# Substitution trials on a minibinder against Thermus thermophilus SdrP

Target, the transcriptional regulator SdrP: TQVRETVSFKAGDVILYPGVPGPRDRAYRVLEGLVRLEAVDEEGNALTLRLVRPGGFFGEEALFGQERIYFAEAATDVRLEPLPENPDPELLKDLAQHLSQGLAEAYRRIERLATQRLKNRMAAALLELSETPLAHEEEGKVVLKATHDELAAAVGSVRETVTKVIGELAREGYIRSGYGKIQLLDLKGLKELAESRGQGR

Starting design, a 72-residue helical minibinder: SRGKFMVLKMAHDIYGSVPLSDATIRRVADNPRPEEFRELYRLHVLAEAAGGEEADAAGAEIDSKLQELAAR

A model of the two together, with the target as the first chain:
Amino acid sequence: TQVRETVSFKAGDVILYPGVPGPRDRAYRVLEGLVRLEAVDEEGNALTLRLVRPGGFFGEEALFGQERIYFAEAATDVRLEPLPENPDPELLKDLAQHLSQGLAEAYRRIERLATQRLKNRMAAALLELSETPLAHEEEGKVVLKATHDELAAAVGSVRETVTKVIGELAREGYIRSGYGKIQLLDLKGLKELAESRGQGR
Amino acid sequence: SRGKFMVLKMAHDIYGSVPLSDATIRRVADNPRPEEFRELYRLHVLAEAAGGEEADAAGAEIDSKLQELAAR
């Protein structure tokens, strides 16, 4: 093949909107960057439903004429490959495999919302983000590019409450918070928090 | 907020008759009274659920409110 079609978006761009897919909506494979799938309520609060990493897919409802319930936002600069309108069976198999993995991730988010306190969910969210293009290393430490507003969406809370929890984690030595950055200092401790149940045994 | 920006960007791209920059939409997202945002949100839900004349009317109202907010 000579050239594959690709499209790019800048961090903060909205790639797809909720609703019945329009004629220009495509399914995409992520080549570079991170895409965030989010619901937004009538108060303007966002909730992260799924993160789509390089190699992953989103927008597949366009292939099946199904209603989309989410916004797709570029969490970083992204480069995407639009899928053909009639994917061949090999591509459909890859898509199905990735969607199965994505569904498992979504189930885990639901479980955490139902069973963990916010501090524990925050630890889980920080660890999850550490394995995405929002993370890099500085002087041997993992650093996340994330605002408190973005973290609020990730844990199903609001910015003010997240600011308090981040302060708590920082005072206890798990992280160091800066402007738009979070440095992870105690990965083992964060993992222990992320595995703790928030209610009932 | 990011959530408000995403909804307003969607409303602009679907119903807007006057081009607004992302910077302008971001400024609007930072400033609407809660009831103004809820009204736009609900009009969007109506426009998506309805067809024909009712959807067109909701879209026109969304456009008018976006222009009003952008002018503040």

The site on SdrP combined a nonpolar patch with an acidic border. Val14, Val40 and Phe71 lay on strands, with Tyr17 and Pro18 on a nearby loop. The acidic residues included Glu38 and Glu73 on strands, Asp41, Glu42 and Glu43 on a loop, and Asp149 and Glu150 on a helix.

Helix 1 of the starting binder laid Met6, Val7 and Met10 across the patch. Its Arg2 formed salt bridges with target Glu38, Glu73 and Asp149, and its Asp13 hydrogen-bonded to target Tyr17. Helix 3 met the acidic loop through binder Phe37, Arg38, Tyr41 and Arg42.

All structures and binding outcomes here came from computation, not from experimental measurement.

## Trial 1

Changing binder valine 7 to tyrosine and methionine 10 to phenylalanine made predicted binding weaker than that of the starting design. Val7 had rested against target Val40 and Phe71, whereas Tyr7 kept only Phe71. Phe10 retained the contacts with target Tyr17 and Phe71 and added Pro18. On helix 3, binder Tyr41 lost its hydrogen bond to the target Val40 backbone, and Arg42 lost its salt bridge to target Glu42. The bulkier rings may have shifted how the binder sat.

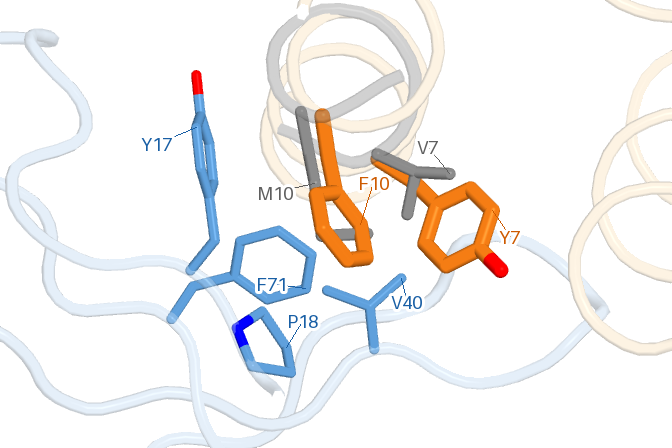
Valine 7 to tyrosine and methionine 10 to phenylalanine, with old side chains in gray, new ones in orange, and target Tyr17, Pro18, Val40 and Phe71 in blue. Throughout, dashed lines are the polar contacts of just the one model drawn; some don't hold up in repeat predictions, and the text doesn't count them.

## Trial 2

With methionine 10 changed to phenylalanine and aspartate 13 to leucine, the design was predicted to bind more weakly. Phe10 again reached target Pro18. Leu13 stayed against target Tyr17, but its hydrocarbon side chain could not accept the hydrogen bond that aspartate had made. The salt bridge from binder Arg42 also disappeared again. The starting design remained the running best.

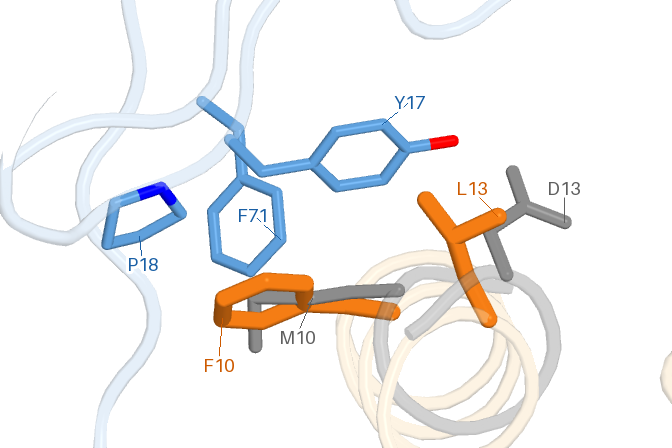
Methionine 10 to phenylalanine and aspartate 13 to leucine, with target Tyr17, Pro18 and Phe71.

## Trial 3

Lysine 4 to tyrosine and aspartate 13 to leucine, both on helix 1, gave far weaker predicted binding. Tyr4 settled against target Glu43 and Gly44, which lysine had only grazed, while Leu13 again gave up the hydrogen bond to target Tyr17. Binder Arg2 lost its salt bridge to target Asp149, and Met6 came away from target Val14 and Glu38. These losses along the helix may have outweighed the new packing.

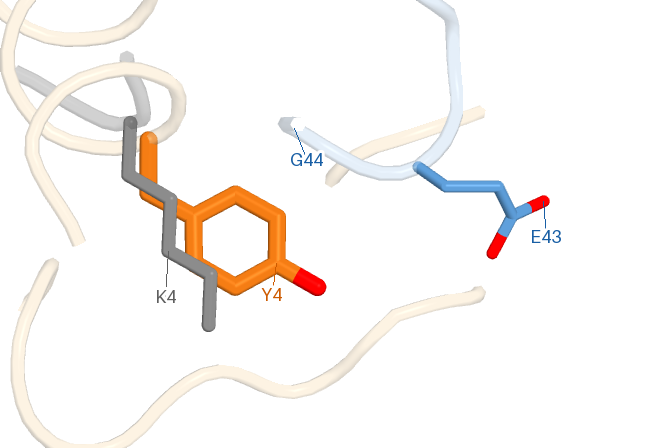
Lysine 4 to tyrosine, with target Glu43 and Gly44.

## Trial 4

After glycine 3 was changed to alanine and glutamate 68 to alanine, the design was predicted to bind slightly more tightly. The new methyl group at position 3 lay against target Val40, which glycine had hardly reached. Binder Arg2 gained packing with target Glu73, as did Phe5 with target Val14. Position 68, on helix 4, had no lasting target contact in either form. Alanine also favors a helix more than glycine does, though neither substitution was tested alone. Both were carried forward into the running best.

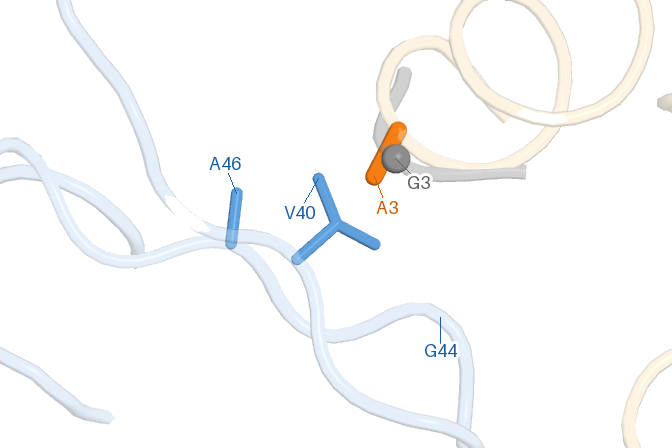
Glycine 3 to alanine, with target Val40, Gly44 and Ala46.

## Trial 5

Methionine 10 to valine was paired with tyrosine 41 to lysine, and predicted binding was far weaker. Met10 had covered target Tyr17 and Phe71, while Tyr41 had lain along target Val40, Asp41 and Glu42 and hydrogen-bonded to the Val40 backbone. The variant could not be placed reliably on the target, so its contacts were unknown. Valine's short reach and the loss of the aromatic ring were both plausible causes.

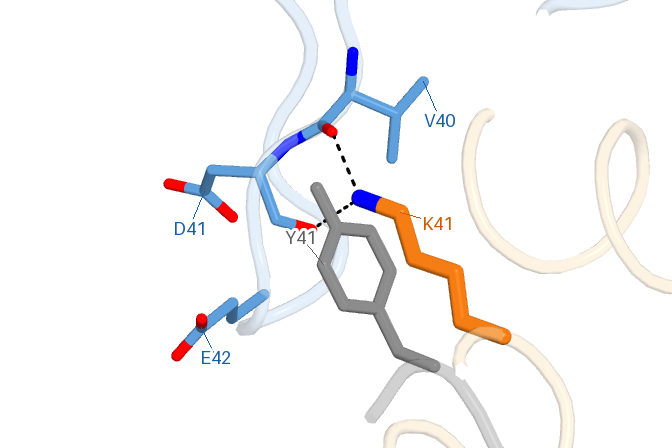
Tyrosine 41 to lysine, with target Val40, Asp41 and Glu42.

## Trial 6

Changing alanine 3 to glycine and lysine 4 to arginine left predicted binding about the same. Ala3 had packed against target Val40 and Lys4 against target Gly44, and their replacements only brushed those residues. Binder Arg2 also lost its salt bridge to target Asp149. The result suggested that any contribution from the Ala3 methyl was small. The running best was kept.

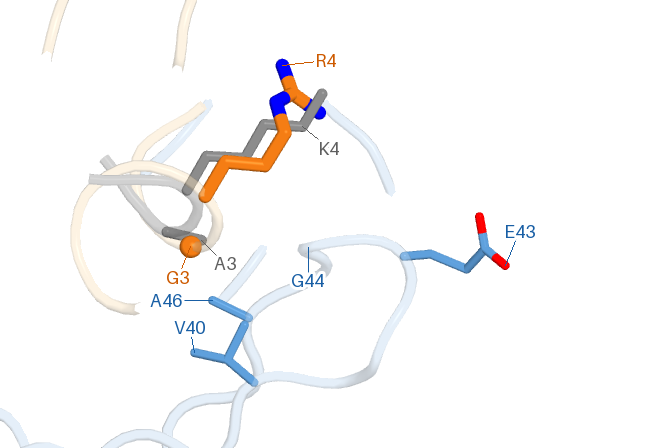
Alanine 3 to glycine and lysine 4 to arginine, with target Val40, Glu43, Gly44 and Ala46.

## Trial 7

Methionine 6 to alanine, together with arginine 42 to threonine, made little difference to predicted binding. Met6 had spanned target Val14, Phe71 and Glu73, but Ala6 reached only Phe71. Thr42 gave up the salt bridge to target Glu42. A new hydrogen bond from binder Glu48 to the target Gly19 backbone may have compensated, or the lost contacts may have been worth little. Neither substitution was retained.

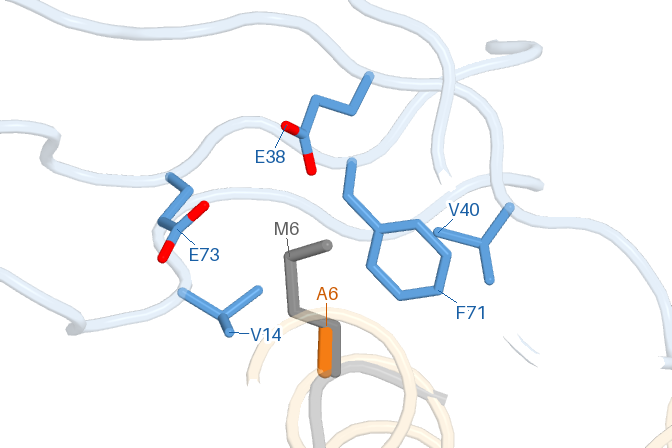
Methionine 6 to alanine, with target Val14, Glu38, Val40, Phe71 and Glu73.

## Trial 8

The design with methionine 6 changed to valine and aspartate 13 to glutamine was predicted to bind far more weakly. No dependable bound arrangement emerged to show what became of the Met6 packing or the Asp13 hydrogen bond. Since alanine had been tolerated at position 6, smaller size alone was an unlikely explanation. Valine's branching near the backbone, which suits helices poorly, or the loss of aspartate beside target Tyr17 could have been responsible.

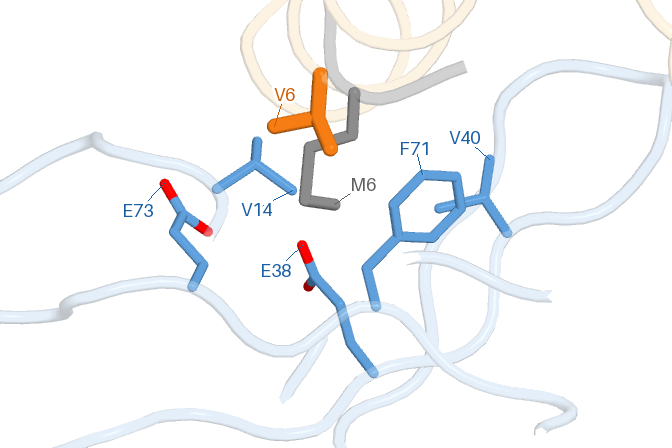
Methionine 6 to valine, with target Val14, Glu38, Val40, Phe71 and Glu73.

## Trial 9

On helix 1, lysine 9 to isoleucine and aspartate 13 to tryptophan made predicted binding much weaker. Lys9 had only skimmed target Tyr17, whereas Ile9 packed against target Val14. Trp13 covered both of those target residues but lacked the hydrogen bond to Tyr17. Binder Phe5 lost its contact with target Val14, and Arg38 its packing with target Glu42. The added nonpolar bulk may have displaced better-fitting interactions.

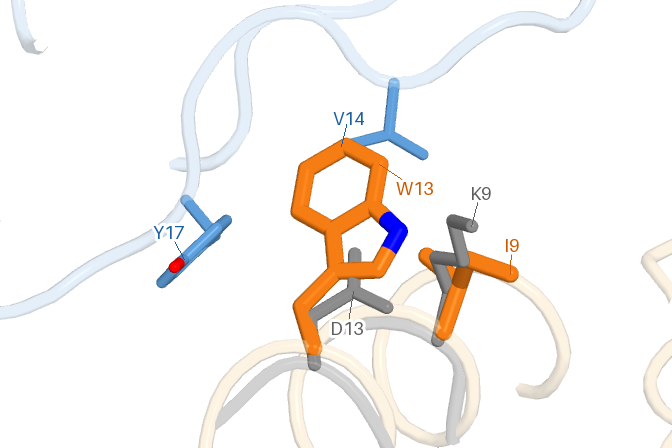
Aspartate 13 to tryptophan and lysine 9 to isoleucine, with target Val14 and Tyr17.

## Trial 10

Lysine 4 to arginine came with glutamate 53 to aspartate, and predicted binding was essentially unchanged. Arg4 traded lysine's packing against target Gly44 for a glancing approach to Glu43 and Gly44. Position 53, on helix 4, stayed out of the interface. Both substitutions conserved charge, which may explain the small effect, and neither was kept.

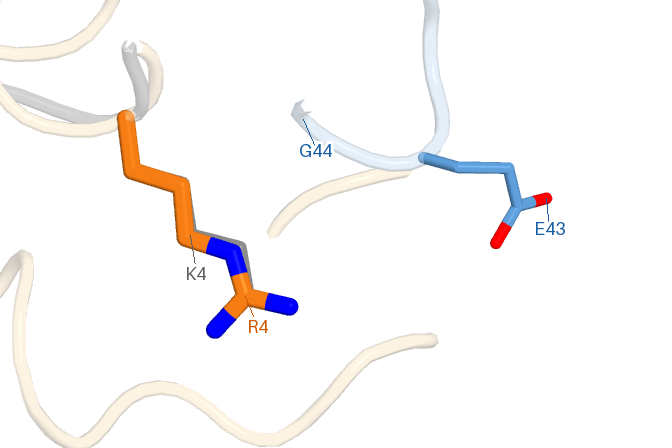
Lysine 4 to arginine, with target Glu43 and Gly44.

## Trial 11

With proline 32 changed to isoleucine and leucine 46 to alanine, predicted binding was stronger. Position 32 sat in a binder loop and position 46 on helix 3. Neither engaged the target consistently before or after, so the contacts did not explain the gain. An effect on the binder's own shape was possible. This variant became the running best.

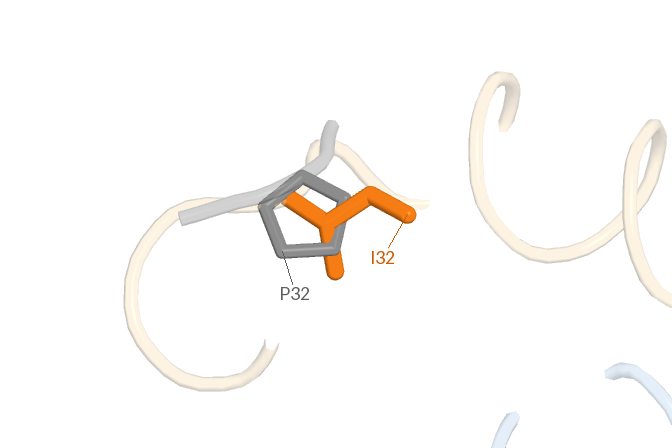
Proline 32 to isoleucine, with no target residue close enough to be drawn.

## Trial 12

Isoleucine 14 to alanine on helix 1 and serine 64 to arginine on helix 4 left predicted binding about level. Neither the old nor the new side chains made a persistent target contact. Binder Arg38 lost its packing against target Glu43 at no evident cost, and the running best stood.

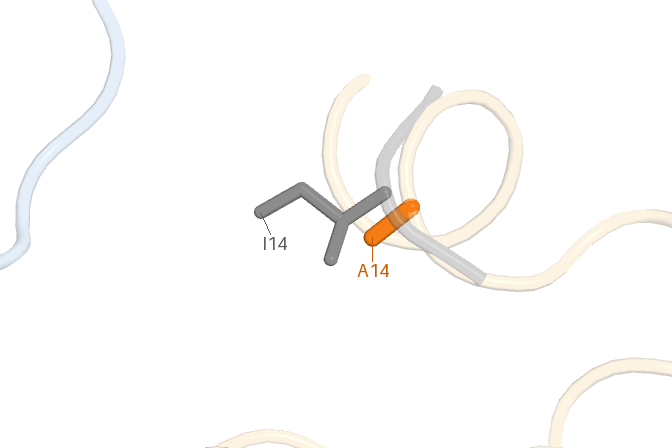
Isoleucine 14 to alanine, with no target residue near enough to show.

## Trial 13

Glutamate 48 to valine and alanine 50 to serine, both on helix 3, produced no appreciable change in predicted binding. Glu48 had grazed target Gly19, and Val48 made similarly faint contact with Gly19, Val20 and Glu67. Position 50 remained off the interface. Binder Asp13 lost its hydrogen bond to target Tyr17, while Ile14 gained packing with target Tyr17 and Val20. That hydrogen bond therefore seemed dispensable, at least in this arrangement. The pair was not adopted.

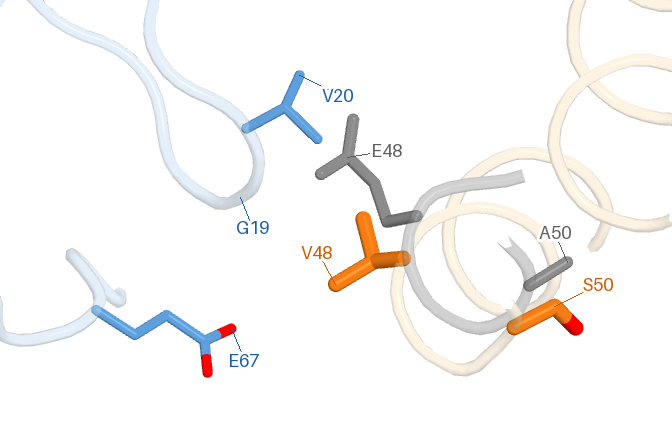
Glutamate 48 to valine and alanine 50 to serine, with target Gly19, Val20 and Glu67.

## Trial 14

When valine 7 was changed to glutamine and methionine 10 to leucine, the design was predicted to bind more weakly. Like tyrosine earlier, Gln7 kept target Phe71 but lost Val40, suggesting that a compact nonpolar side chain fitted this spot better. Leu10 touched the same target residues as methionine: Tyr17, Pro18 and Phe71. However, binder Asp13 lost both its packing and its hydrogen bond with target Tyr17, so leucine's branched shape may also have mattered.

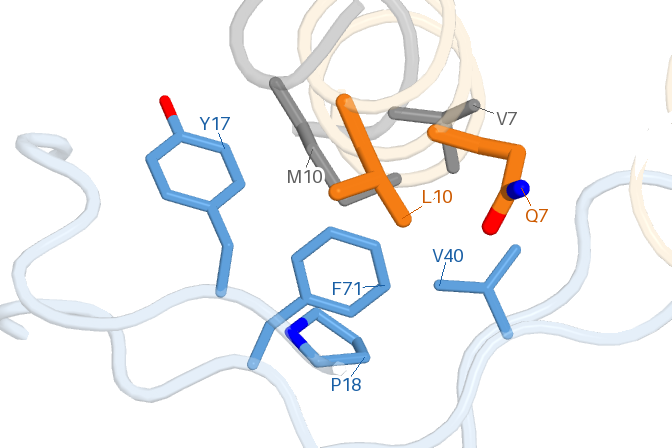
Methionine 10 to leucine and valine 7 to glutamine, with target Tyr17, Pro18, Val40 and Phe71.

## Trial 15

Tyrosine 41 to phenylalanine, combined with glutamate 48 to valine, kept predicted binding about the same. Without a hydroxyl, Phe41 lost the hydrogen bond to the target Val40 backbone, yet its ring still lay along Val40, Asp41 and Glu42. Val48 lost the faint contact with target Gly19. At position 41 the ring appeared to matter more than the hydroxyl. The running best did not change.

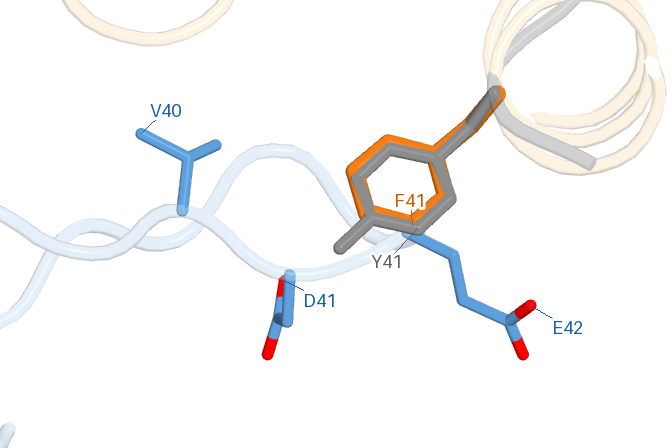
Tyrosine 41 to phenylalanine, with target Val40, Asp41 and Glu42.

## Trial 16

Alanine 3 to glycine and lysine 4 to arginine, now made on the newer running best, again left predicted binding much as it was. Gly3 gave up close packing with target Val40. Meanwhile, Arg4 hydrogen-bonded to the target Glu43 backbone, and the backbone of binder Arg2 did so to target Asp149. Gains and losses may have balanced, and the pair was dropped.

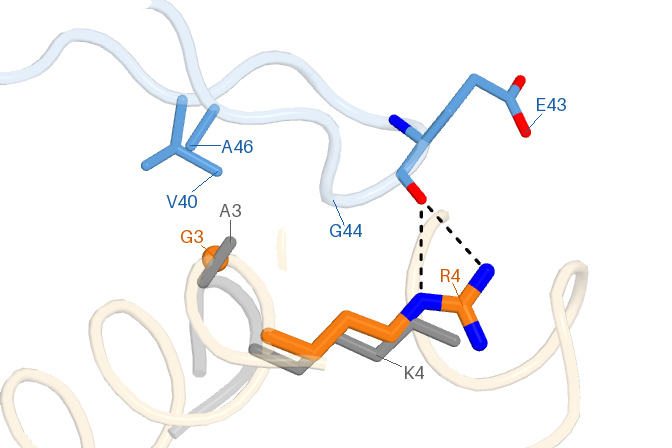
Alanine 3 to glycine and lysine 4 to arginine, with target Val40, Glu43, Gly44 and Ala46.

## Trial 17

Alanine 11 to leucine and serine 64 to arginine yielded a design predicted to bind slightly more tightly. Neither position held a target contact before or after, leaving the gain unexplained by the interface. Arg64 had brought no benefit in trial 12, which hinted that Leu11 might support helix 1 from within the binder, but it was not tested alone. Both substitutions entered the running best.

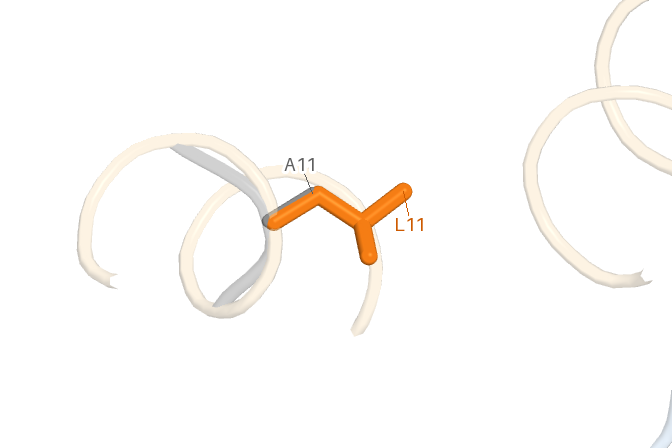
Alanine 11 to leucine, with no target residue close enough to be drawn.

## Trial 18

With methionine 6 changed to leucine and glutamate 48 to valine, predicted binding held steady. Leu6 preserved the packing with target Val14, Phe71 and Glu73, although not with Glu38, and Val48 drew away from target Gly19. A nonpolar side chain of similar size seemed an adequate replacement at position 6, but the variant was not carried forward.

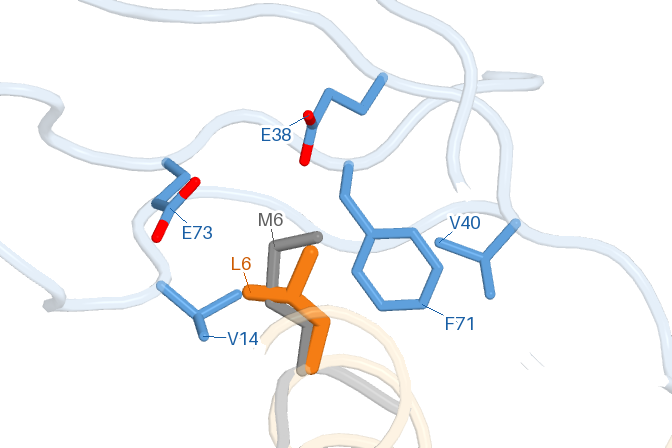
Methionine 6 to leucine, with target Val14, Glu38, Val40, Phe71 and Glu73.

## Trial 19

Isoleucine 14 to alanine and glutamate 48 to valine gave predicted binding comparable to the running best, which was retained. Position 14 had no stable target contact in either form, and position 48 lost only its light touch on target Gly19. Binder Met10 gained packing with target Pro18, while binder Phe5, Met6 and Lys9 each shed some, with no clear net effect.

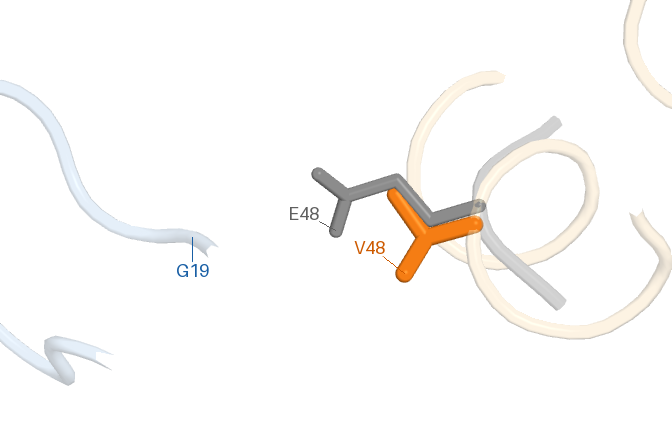
Glutamate 48 to valine, with target Gly19.

## The final design and what the predictions favored

The best design overall came from trial 17: SRAKFMVLKMLHDIYGSVPLSDATIRRVADNIRPEEFRELYRLHVAAEAAGGEEADAAGAEIDRKLQALAAR

It carried glycine 3 to alanine, alanine 11 to leucine, proline 32 to isoleucine, leucine 46 to alanine, serine 64 to arginine and glutamate 68 to alanine. It was predicted to bind far more tightly than the start, with a confidently modelled interface. Among the new residues only Ala3 packed against SdrP, so much of the gain was probably indirect.

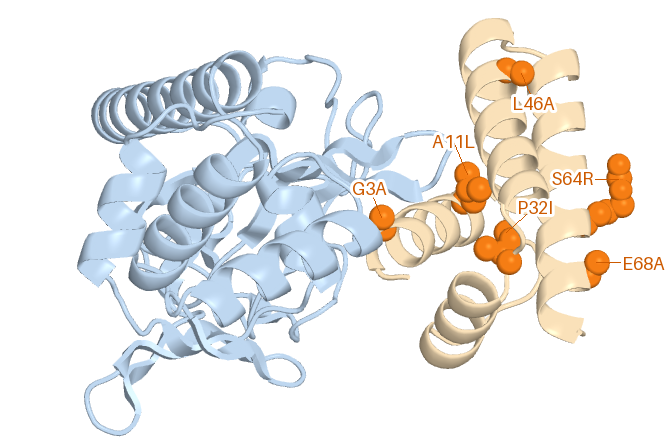
The whole final complex, with the target in pale blue, the binder in pale orange and the side chains that differ from the start as orange spheres.

Because substitutions came in pairs, preferences at single positions remained inferences. On binder helix 1, the predictions favored a compact valine at 7 against target Val40 and Phe71, a flexible methionine at 10 against target Tyr17 and Phe71, and aspartate at 13 beside Tyr17. Every variant replacing any of these was predicted to bind more weakly, although the hydrogen bond alone did not account for the preference for Asp13. Binder Arg2, never varied, supplied positive charge to target Glu38, Glu73 and Asp149. Binder position 3 accepted alanine or glycine, position 4 lysine or arginine, and position 6 methionine, leucine or alanine.

On binder helix 3, the predictions favored an aromatic ring at 41 along the target's acidic loop. Binder Phe37 and Arg38 also met that loop but went untested, while the Arg42 salt bridge appeared optional. The predictions argued against large or polar residues at 7, aromatic or branched ones at 10, and larger uncharged ones at 13. Tyrosine at 4, valine at 6, isoleucine at 9 and lysine at 41 also warranted caution, though each was tried only alongside a substitution at 10 or 13.